Substitutions in a nanobody directed at a Sphingomonadaceae peptidase S26 protein

The nanobody covered a surface where a helix of the target lay beside several loops and a strand. Tryptophan, phenylalanine and proline side chains made much of this patch nonpolar, with charged residues among them. The target was a peptidase S26 domain-containing protein from Sphingomonadaceae. All structures and effects described here were computed from modelled interfaces, and none was measured in the laboratory.

Target sequence: MSGLSTPRSEALLQPLGTQARAEKRRFRNRLVIAALASFWVGALGQTAAMPPLPLLVWNASASAPMGLYWVNRKRELLPGETVIARMPYAWREFAAARRYLPSNVPLVKRVAASNGQQVCGLGPLIFIDGVPTVERRLRDGQGRPMPWWEGCWRLRHGQYFLLMKDSPESFDGRYFGITGGADIIGPARRIWAR

Starting nanobody sequence: QVQLVESGGGLVQPGGSLRLSCVDSRSLSGPNTKNWYRQAPGKERELVAALFGRDLTDYADSVKGRFTISRDNAKNTVYLQMRDLKPEDTAVYYCNLNGPVDSEPSPWGQGTQVTVSS

At the start, the binder's CDR1 loop lay near target Trp149, Glu150 and Trp153. CDR2 covered target Phe94, Arg98 and the stretch from Pro145 to Trp148, while CDR3 reached from target Tyr89, Ala90 and Trp91 across to Trp153 and Ile178. Each design was made from, and compared with, the best one so far, called the reference.

Asn98Thr, in CDR3, reduced predicted binding. The asparagine had formed a hydrogen bond to the backbone of target Ala90 and rested against target Trp91. Threonine is shorter and branches close to the backbone, so it may have fitted this spot poorly, although the complex could not be modelled reliably. The starting nanobody remained the reference.

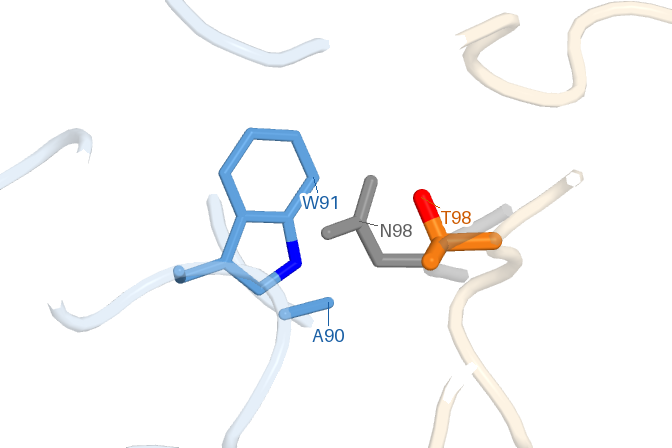
Asn98Thr beside target Ala90 and Trp91, with the old side chain in gray, the new one in orange and target residues in blue. Each close-up shows one of several predicted models, with close polar atoms joined by dashes; the text goes by what most predictions agree on, which may be fewer bonds.

Thr33Phe/Asp58Gln was predicted to bind worse. In CDR1, Thr33 had only grazed target Trp91, whereas Asp58 in CDR2 had formed a salt bridge with target Arg98. Neutral glutamine cannot keep that charge pairing, and phenylalanine needs much more room than threonine. Either could have been responsible, and no dependable structure emerged.

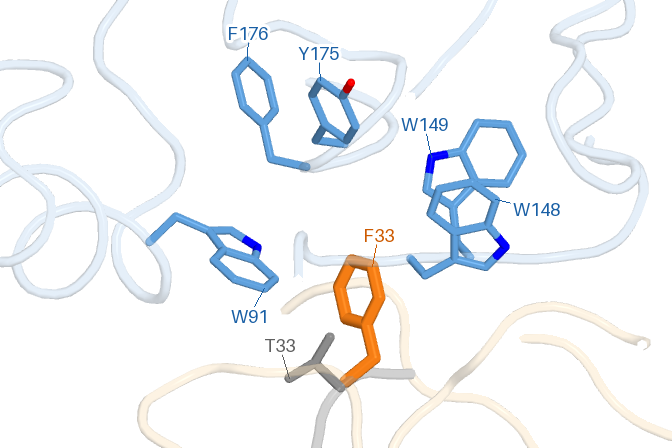
Thr33Phe among target Trp91, Trp148, Trp149, Tyr175 and Phe176.

With Leu56Asp, in CDR2, computed binding went up. Aspartate lay against target Pro145 just as leucine had, and its negative charge may have suited the nearby target Arg139, though no salt bridge was seen. Elsewhere, binder Ser29 came into contact with target Trp153, and binder Trp108 gained a hydrogen bond to target Tyr89. This design became the reference.

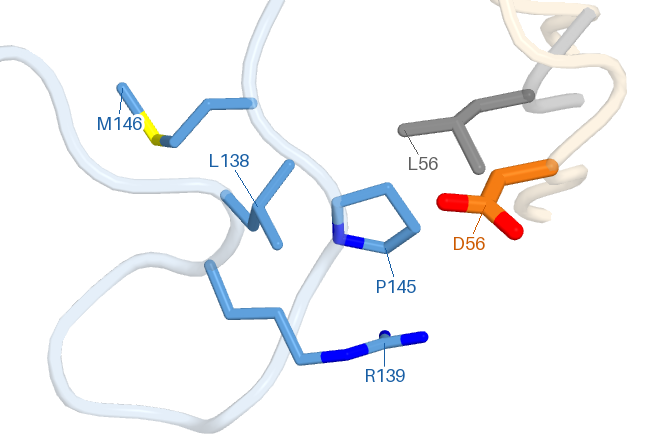
Leu56Asp near target Leu138, Arg139, Pro145 and Met146.

Ser29Asn, in CDR1, produced a large predicted loss. The serine had sat against target Trp153 and formed a hydrogen bond with it. Asparagine is also polar, but its larger amide perhaps could not adopt the same geometry beside the ring. Its own contacts were left uncertain.

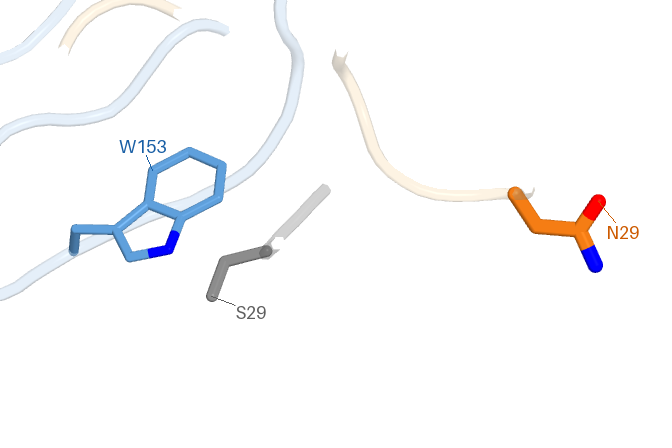
Ser29Asn beside target Trp153, overlaid on the reference pose.

Ser29Asp also lowered predicted binding, though less severely, and gave no trustworthy complex. Unlike serine, a charged aspartate cannot donate a hydrogen bond through its side chain, and it is costly to shield from water. Together, the two substitutions suggested that a small hydroxyl suited the space beside target Trp153 better than a larger polar group.

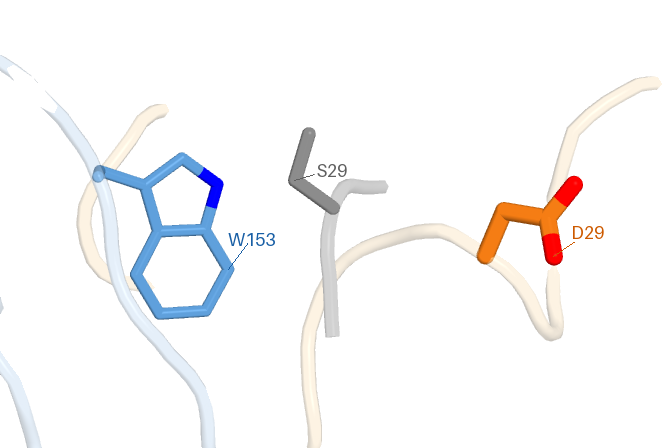
Ser29Asp beside target Trp153, overlaid on the reference pose.

Computed binding went down sharply with Thr33Ile. The CDR1 threonine had made only faint contact with target Trp91 and Pro147. Isoleucine keeps the branched shape but replaces the hydroxyl with a larger nonpolar group. The variant could not be placed with confidence, so crowding and loss of the hydroxyl both remained possible causes.

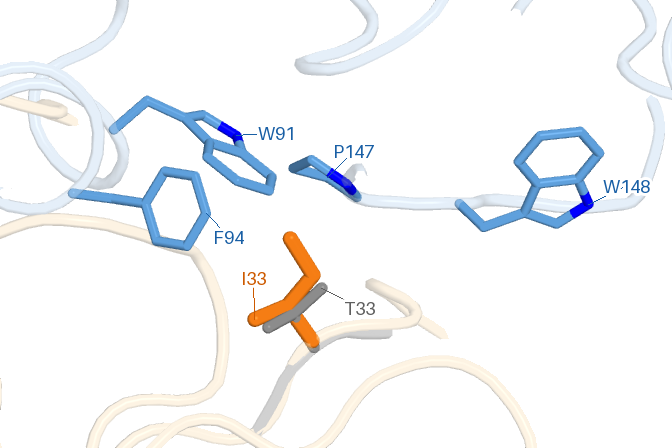
Thr33Ile near target Trp91, Phe94, Pro147 and Trp148, overlaid on the reference pose.

Thr33Ser was likewise predicted to bind far worse, with no reliable binding arrangement. Serine keeps the hydroxyl and lacks only a methyl group. The light contacts with target Trp91 and Pro147 did not explain such sensitivity. Since isoleucine had also fared badly, threonine's shape and polarity may both have been needed to support CDR1.

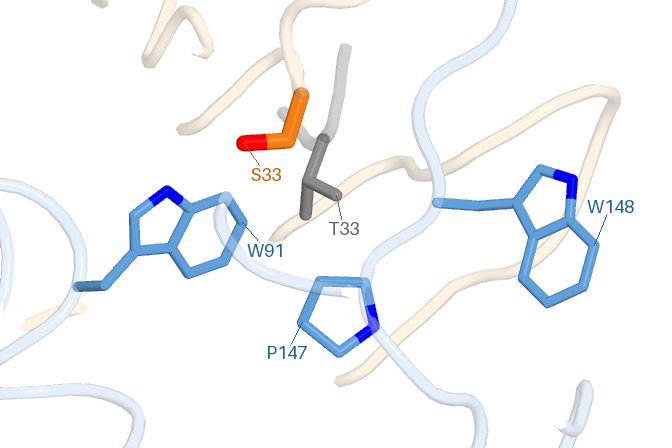
Thr33Ser near target Trp91, Pro147 and Trp148.

Gly30Ser/Asp102Asn left predicted binding essentially unchanged. In CDR1, Gly30 had brushed target Glu150 and Trp153, while serine made no lasting contact. In CDR3, a marginal contact between Asp102 and target Ala90 gave way to a hydrogen bond from asparagine to the backbone of target Phe176.

The binder also shifted. Its Asn32 met target Trp149 and hydrogen-bonded to the backbone of target Glu150, and its Thr33 formed a backbone hydrogen bond with target Trp148. In exchange, binder Ser29 left target Trp153, and binder Tyr37 lost its contacts with target Glu93 and Phe94. These changes apparently cancelled, and the reference was kept.

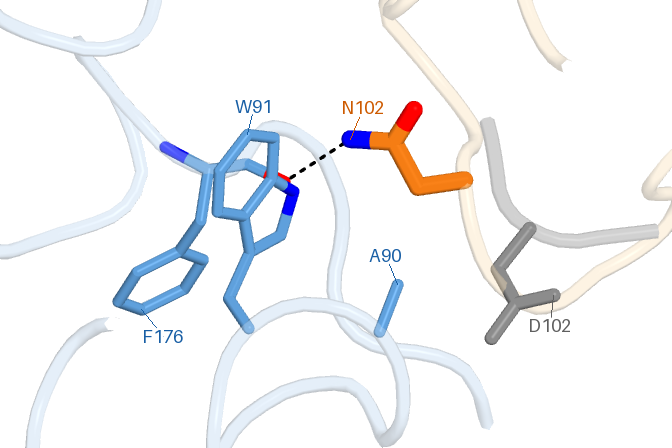
Asp102Asn near target Ala90, Trp91 and Phe176.

Pro100Arg/Val101Thr, in CDR3, greatly reduced predicted binding. Pro100 had nestled against target Trp149 and Trp153 and shared a backbone hydrogen bond with target Ile178, while Val101 had also touched Trp153. The new contacts could not be established. A flexible, charged arginine and a more polar threonine probably matched these aromatic rings less well, but their effects were not separated.

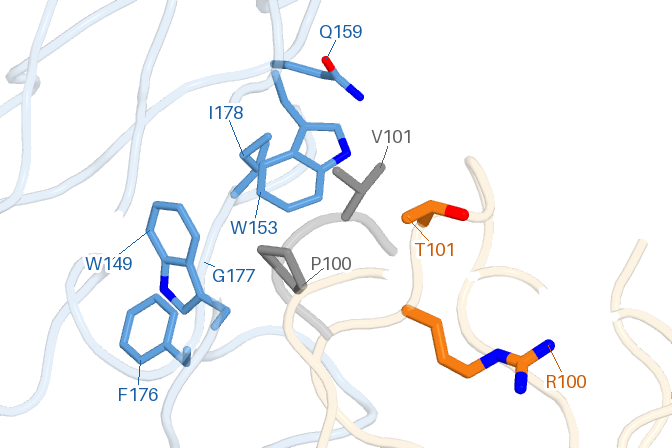
Pro100Arg/Val101Thr near target Trp149, Trp153, Phe176 and Ile178, overlaid on the reference pose.

For Leu28Ile/Asp56Tyr, computed binding went down. Leu28 in CDR1 had made no consistent contact with the target, and Asp56 had lain against target Pro145. Tyrosine added bulk and removed a negative charge near target Arg139 and Arg144. That was a plausible cause, but the modelled complex was uncertain and an effect of Ile28 could not be excluded.

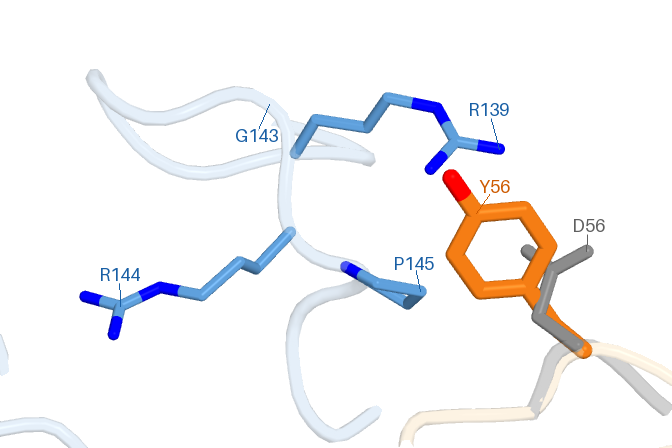
Asp56Tyr near target Arg139, Gly143, Arg144 and Pro145, overlaid on the reference pose.

Phe52Tyr/Gly99Arg gave a large predicted loss and no convincing complex. In CDR2, Phe52 had occupied a nonpolar site formed by target Phe94, Pro145, Met146 and Pro147, where an added hydroxyl might be hard to accommodate. In CDR3, Gly99 had just reached target Trp91 and Phe176, possibly leaving little room for arginine. Either substitution, or both, could have done the damage.

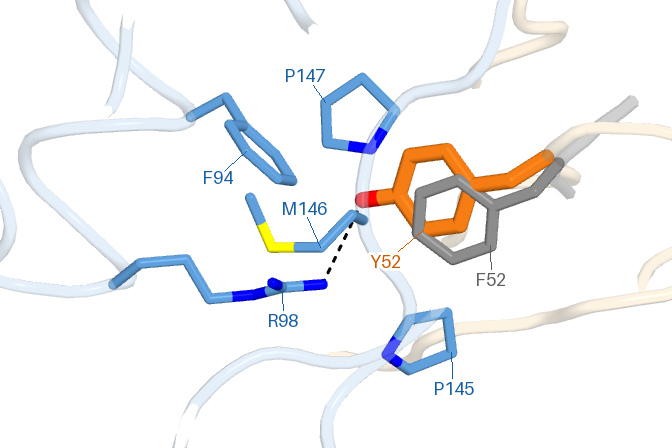
Phe52Tyr among target Phe94, Arg98, Pro145, Met146 and Pro147.

The Pro31Ser/Asn98His design was predicted to bind worse. Pro31 in CDR1 had rested on target Glu150, and Asn98 had contacted target Ala90 and Trp91, with a hydrogen bond to the Ala90 backbone. The histidine ring may have been too bulky against the helix, and serine may have loosened CDR1, but the structure was too uncertain to tell.

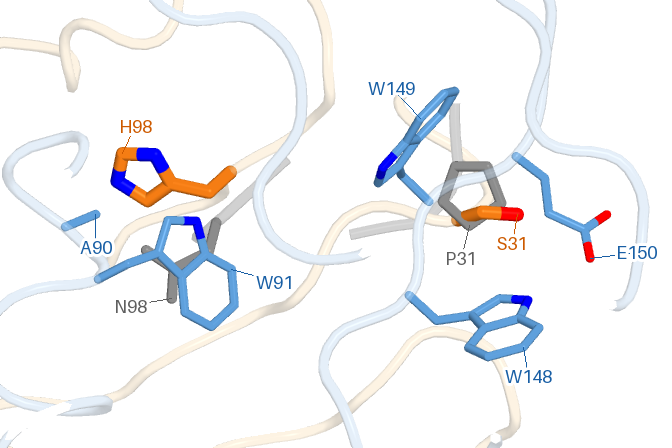
Pro31Ser/Asn98His near target Ala90, Trp91, Trp148, Trp149 and Glu150.

Leu28Ile/Asp102Glu improved predicted binding. Neither leucine nor isoleucine at binder position 28 engaged the target steadily. Where Asp102 had scarcely reached target Ala90, glutamate, longer by one methylene, lay against target Pro88. The backbone of binder Gly99 gained a hydrogen bond to target Trp91, while binder Ser29 lost its packing against target Trp153. The extra reach may have helped, although it was not tested alone. Both substitutions entered the reference.

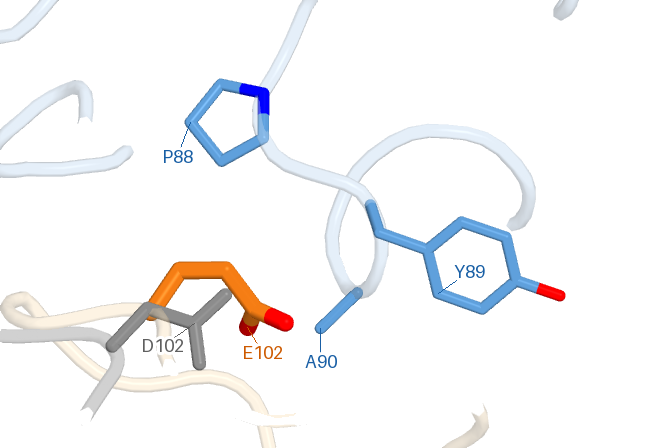
Asp102Glu beside target Pro88, Tyr89 and Ala90.

With Arg54Tyr/Pro100Glu, computed binding fell steeply, and the binder had no well-defined placement. Arg54 in CDR2 had lain along target Leu138 and Trp148, a fit that a rigid tyrosine ring might not reproduce. Glutamate put a charge where Pro100 had met target Trp149, Trp153 and Ile178. Charges of both signs at position 100 had now accompanied large losses, consistent with a preference for proline, though each came with a second substitution.

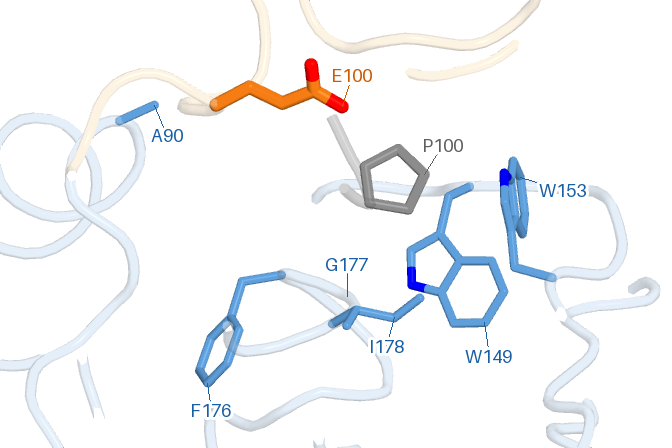
Pro100Glu near target Trp149, Trp153, Phe176 and Ile178, overlaid on the reference pose.

Pro31Ile/Asn98Phe was predicted to bind far worse. In the reference, Pro31 touched target Trp149, and Asn98 retained its contacts with target Ala90 and Trp91. Larger nonpolar side chains therefore brought no benefit here, despite the neighbouring tryptophans. Phenylalanine may have crowded the helix, or isoleucine may have reshaped CDR1, but no reliable model showed which.

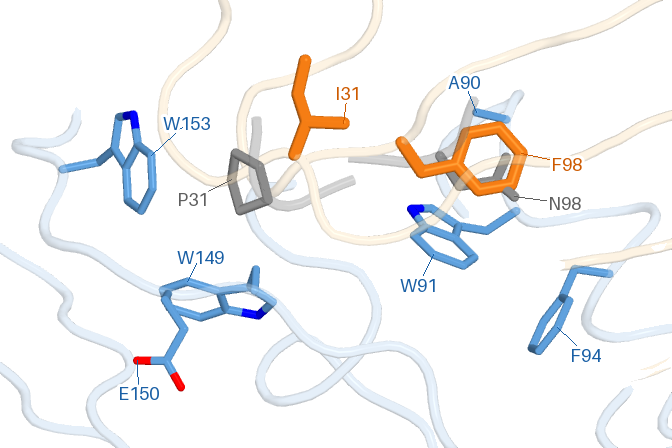
Pro31Ile/Asn98Phe near target Ala90, Trp91, Phe94, Trp149, Glu150 and Trp153.

Pro31Ser/Asn98Pro produced a large predicted gain. Ser31 only skimmed target Trp148, where proline had rested on target Trp149. Pro98 gave up the asparagine's hydrogen bond but fitted against target Ala90 and Trp91, and binder Pro107 also came to lie on Ala90. The compact proline ring may have matched this nonpolar spot while stiffening CDR3. The contrast with Pro31Ser/Asn98His pointed to position 98, although that design came from an earlier reference and neither substitution was tested alone. Both were carried forward.

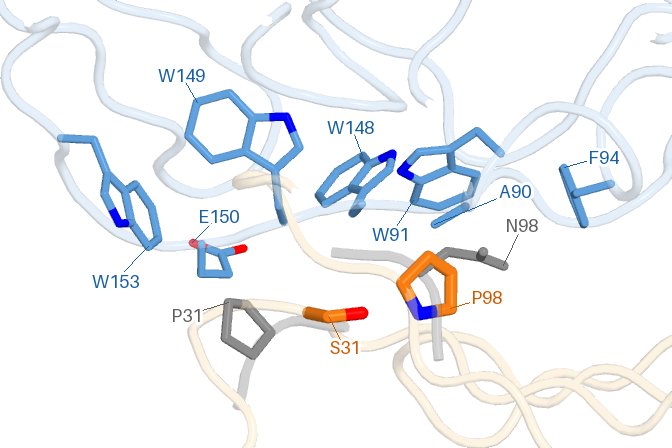
Pro31Ser/Asn98Pro near target Ala90, Trp91, Trp148, Trp149 and Glu150.

Gly30Asn, in CDR1, made no appreciable difference to computed binding. The glycine had shared a backbone hydrogen bond with target Glu150, whereas asparagine leaned on target Trp153. One contact seemed to have been traded for another of similar value, and the substitution was not retained.

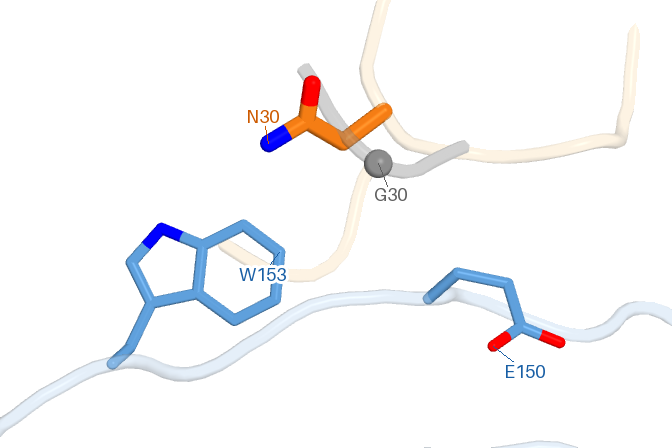
Gly30Asn beside target Glu150 and Trp153.

With Pro105Gly, in CDR3, predicted binding improved. Although Pro105 had touched target Tyr89 in the starting nanobody, it had no persistent target contact in the reference, and neither did glycine. Direct contacts thus did not explain the gain. Greater backbone freedom may have let the rest of the loop settle more favorably. The substitution was kept.

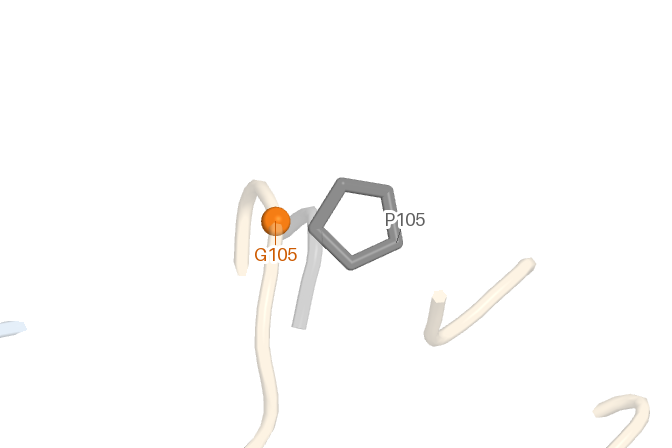
Pro105Gly, with no target residue close enough to be drawn.

This last design was the best overall and was predicted to bind far better than the starting nanobody, with a confidently modelled interface. It carried Leu28Ile/Pro31Ser/Leu56Asp/Asn98Pro/Asp102Glu/Pro105Gly.

Final nanobody sequence: QVQLVESGGGLVQPGGSLRLSCVDSRSISGSNTKNWYRQAPGKERELVAALFGRDDTDYADSVKGRFTISRDNAKNTVYLQMRDLKPEDTAVYYCNLPGPVESEGSPWGQGTQVTVSS

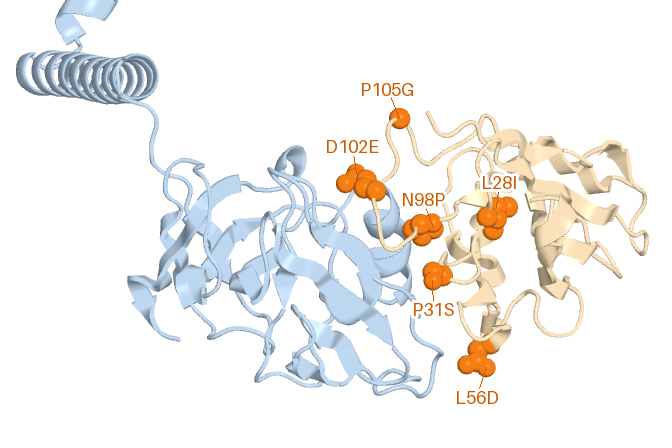
The final complex, with the target in pale blue, the binder in pale orange and side chains that differ from the start as orange spheres.

Overall, the predictions favored compact nonpolar CDR3 residues against the target's tryptophans. Binder Pro98 covered target Ala90 and Trp91, Pro100 covered target Trp149 and Trp153, and Val101 added to the Trp153 contact. Hydrogen bonds from the backbones of binder Gly99 and Pro100 tied the loop to target Trp91 and Ile178. Nearby, binder Pro107 lay on target Tyr89 and Ala90, glycine was preferred at position 105, and Glu102 reached target Pro88 despite the like charge of target Asp183.

In CDR2, the favored pattern was Phe52 in the nonpolar site between target Phe94 and Pro147, Arg54 along target Leu138 and Trp148, a small acidic residue at 56, and Asp58 paired with target Arg98. CDR1 did best with threonine at 33 and serine at 29, and in the final model its Ser31 touched target Trp149 and hydrogen-bonded to the backbone of target Glu150. The binder's framework residues Tyr37, Leu47 and Trp108 covered the target helix at Glu93, Phe94 and Ala97.

The predictions argued against larger polar residues at binder position 29, replacement of Thr33, and threonine at 98. Less directly, because these came in pairs, they disfavored aromatic rings at 54, 56 or 98, tyrosine at 52, charges at 99 or 100, and loss of the acid at 58. On this aromatic surface, close fit and loop shape appeared to matter more than added bulk.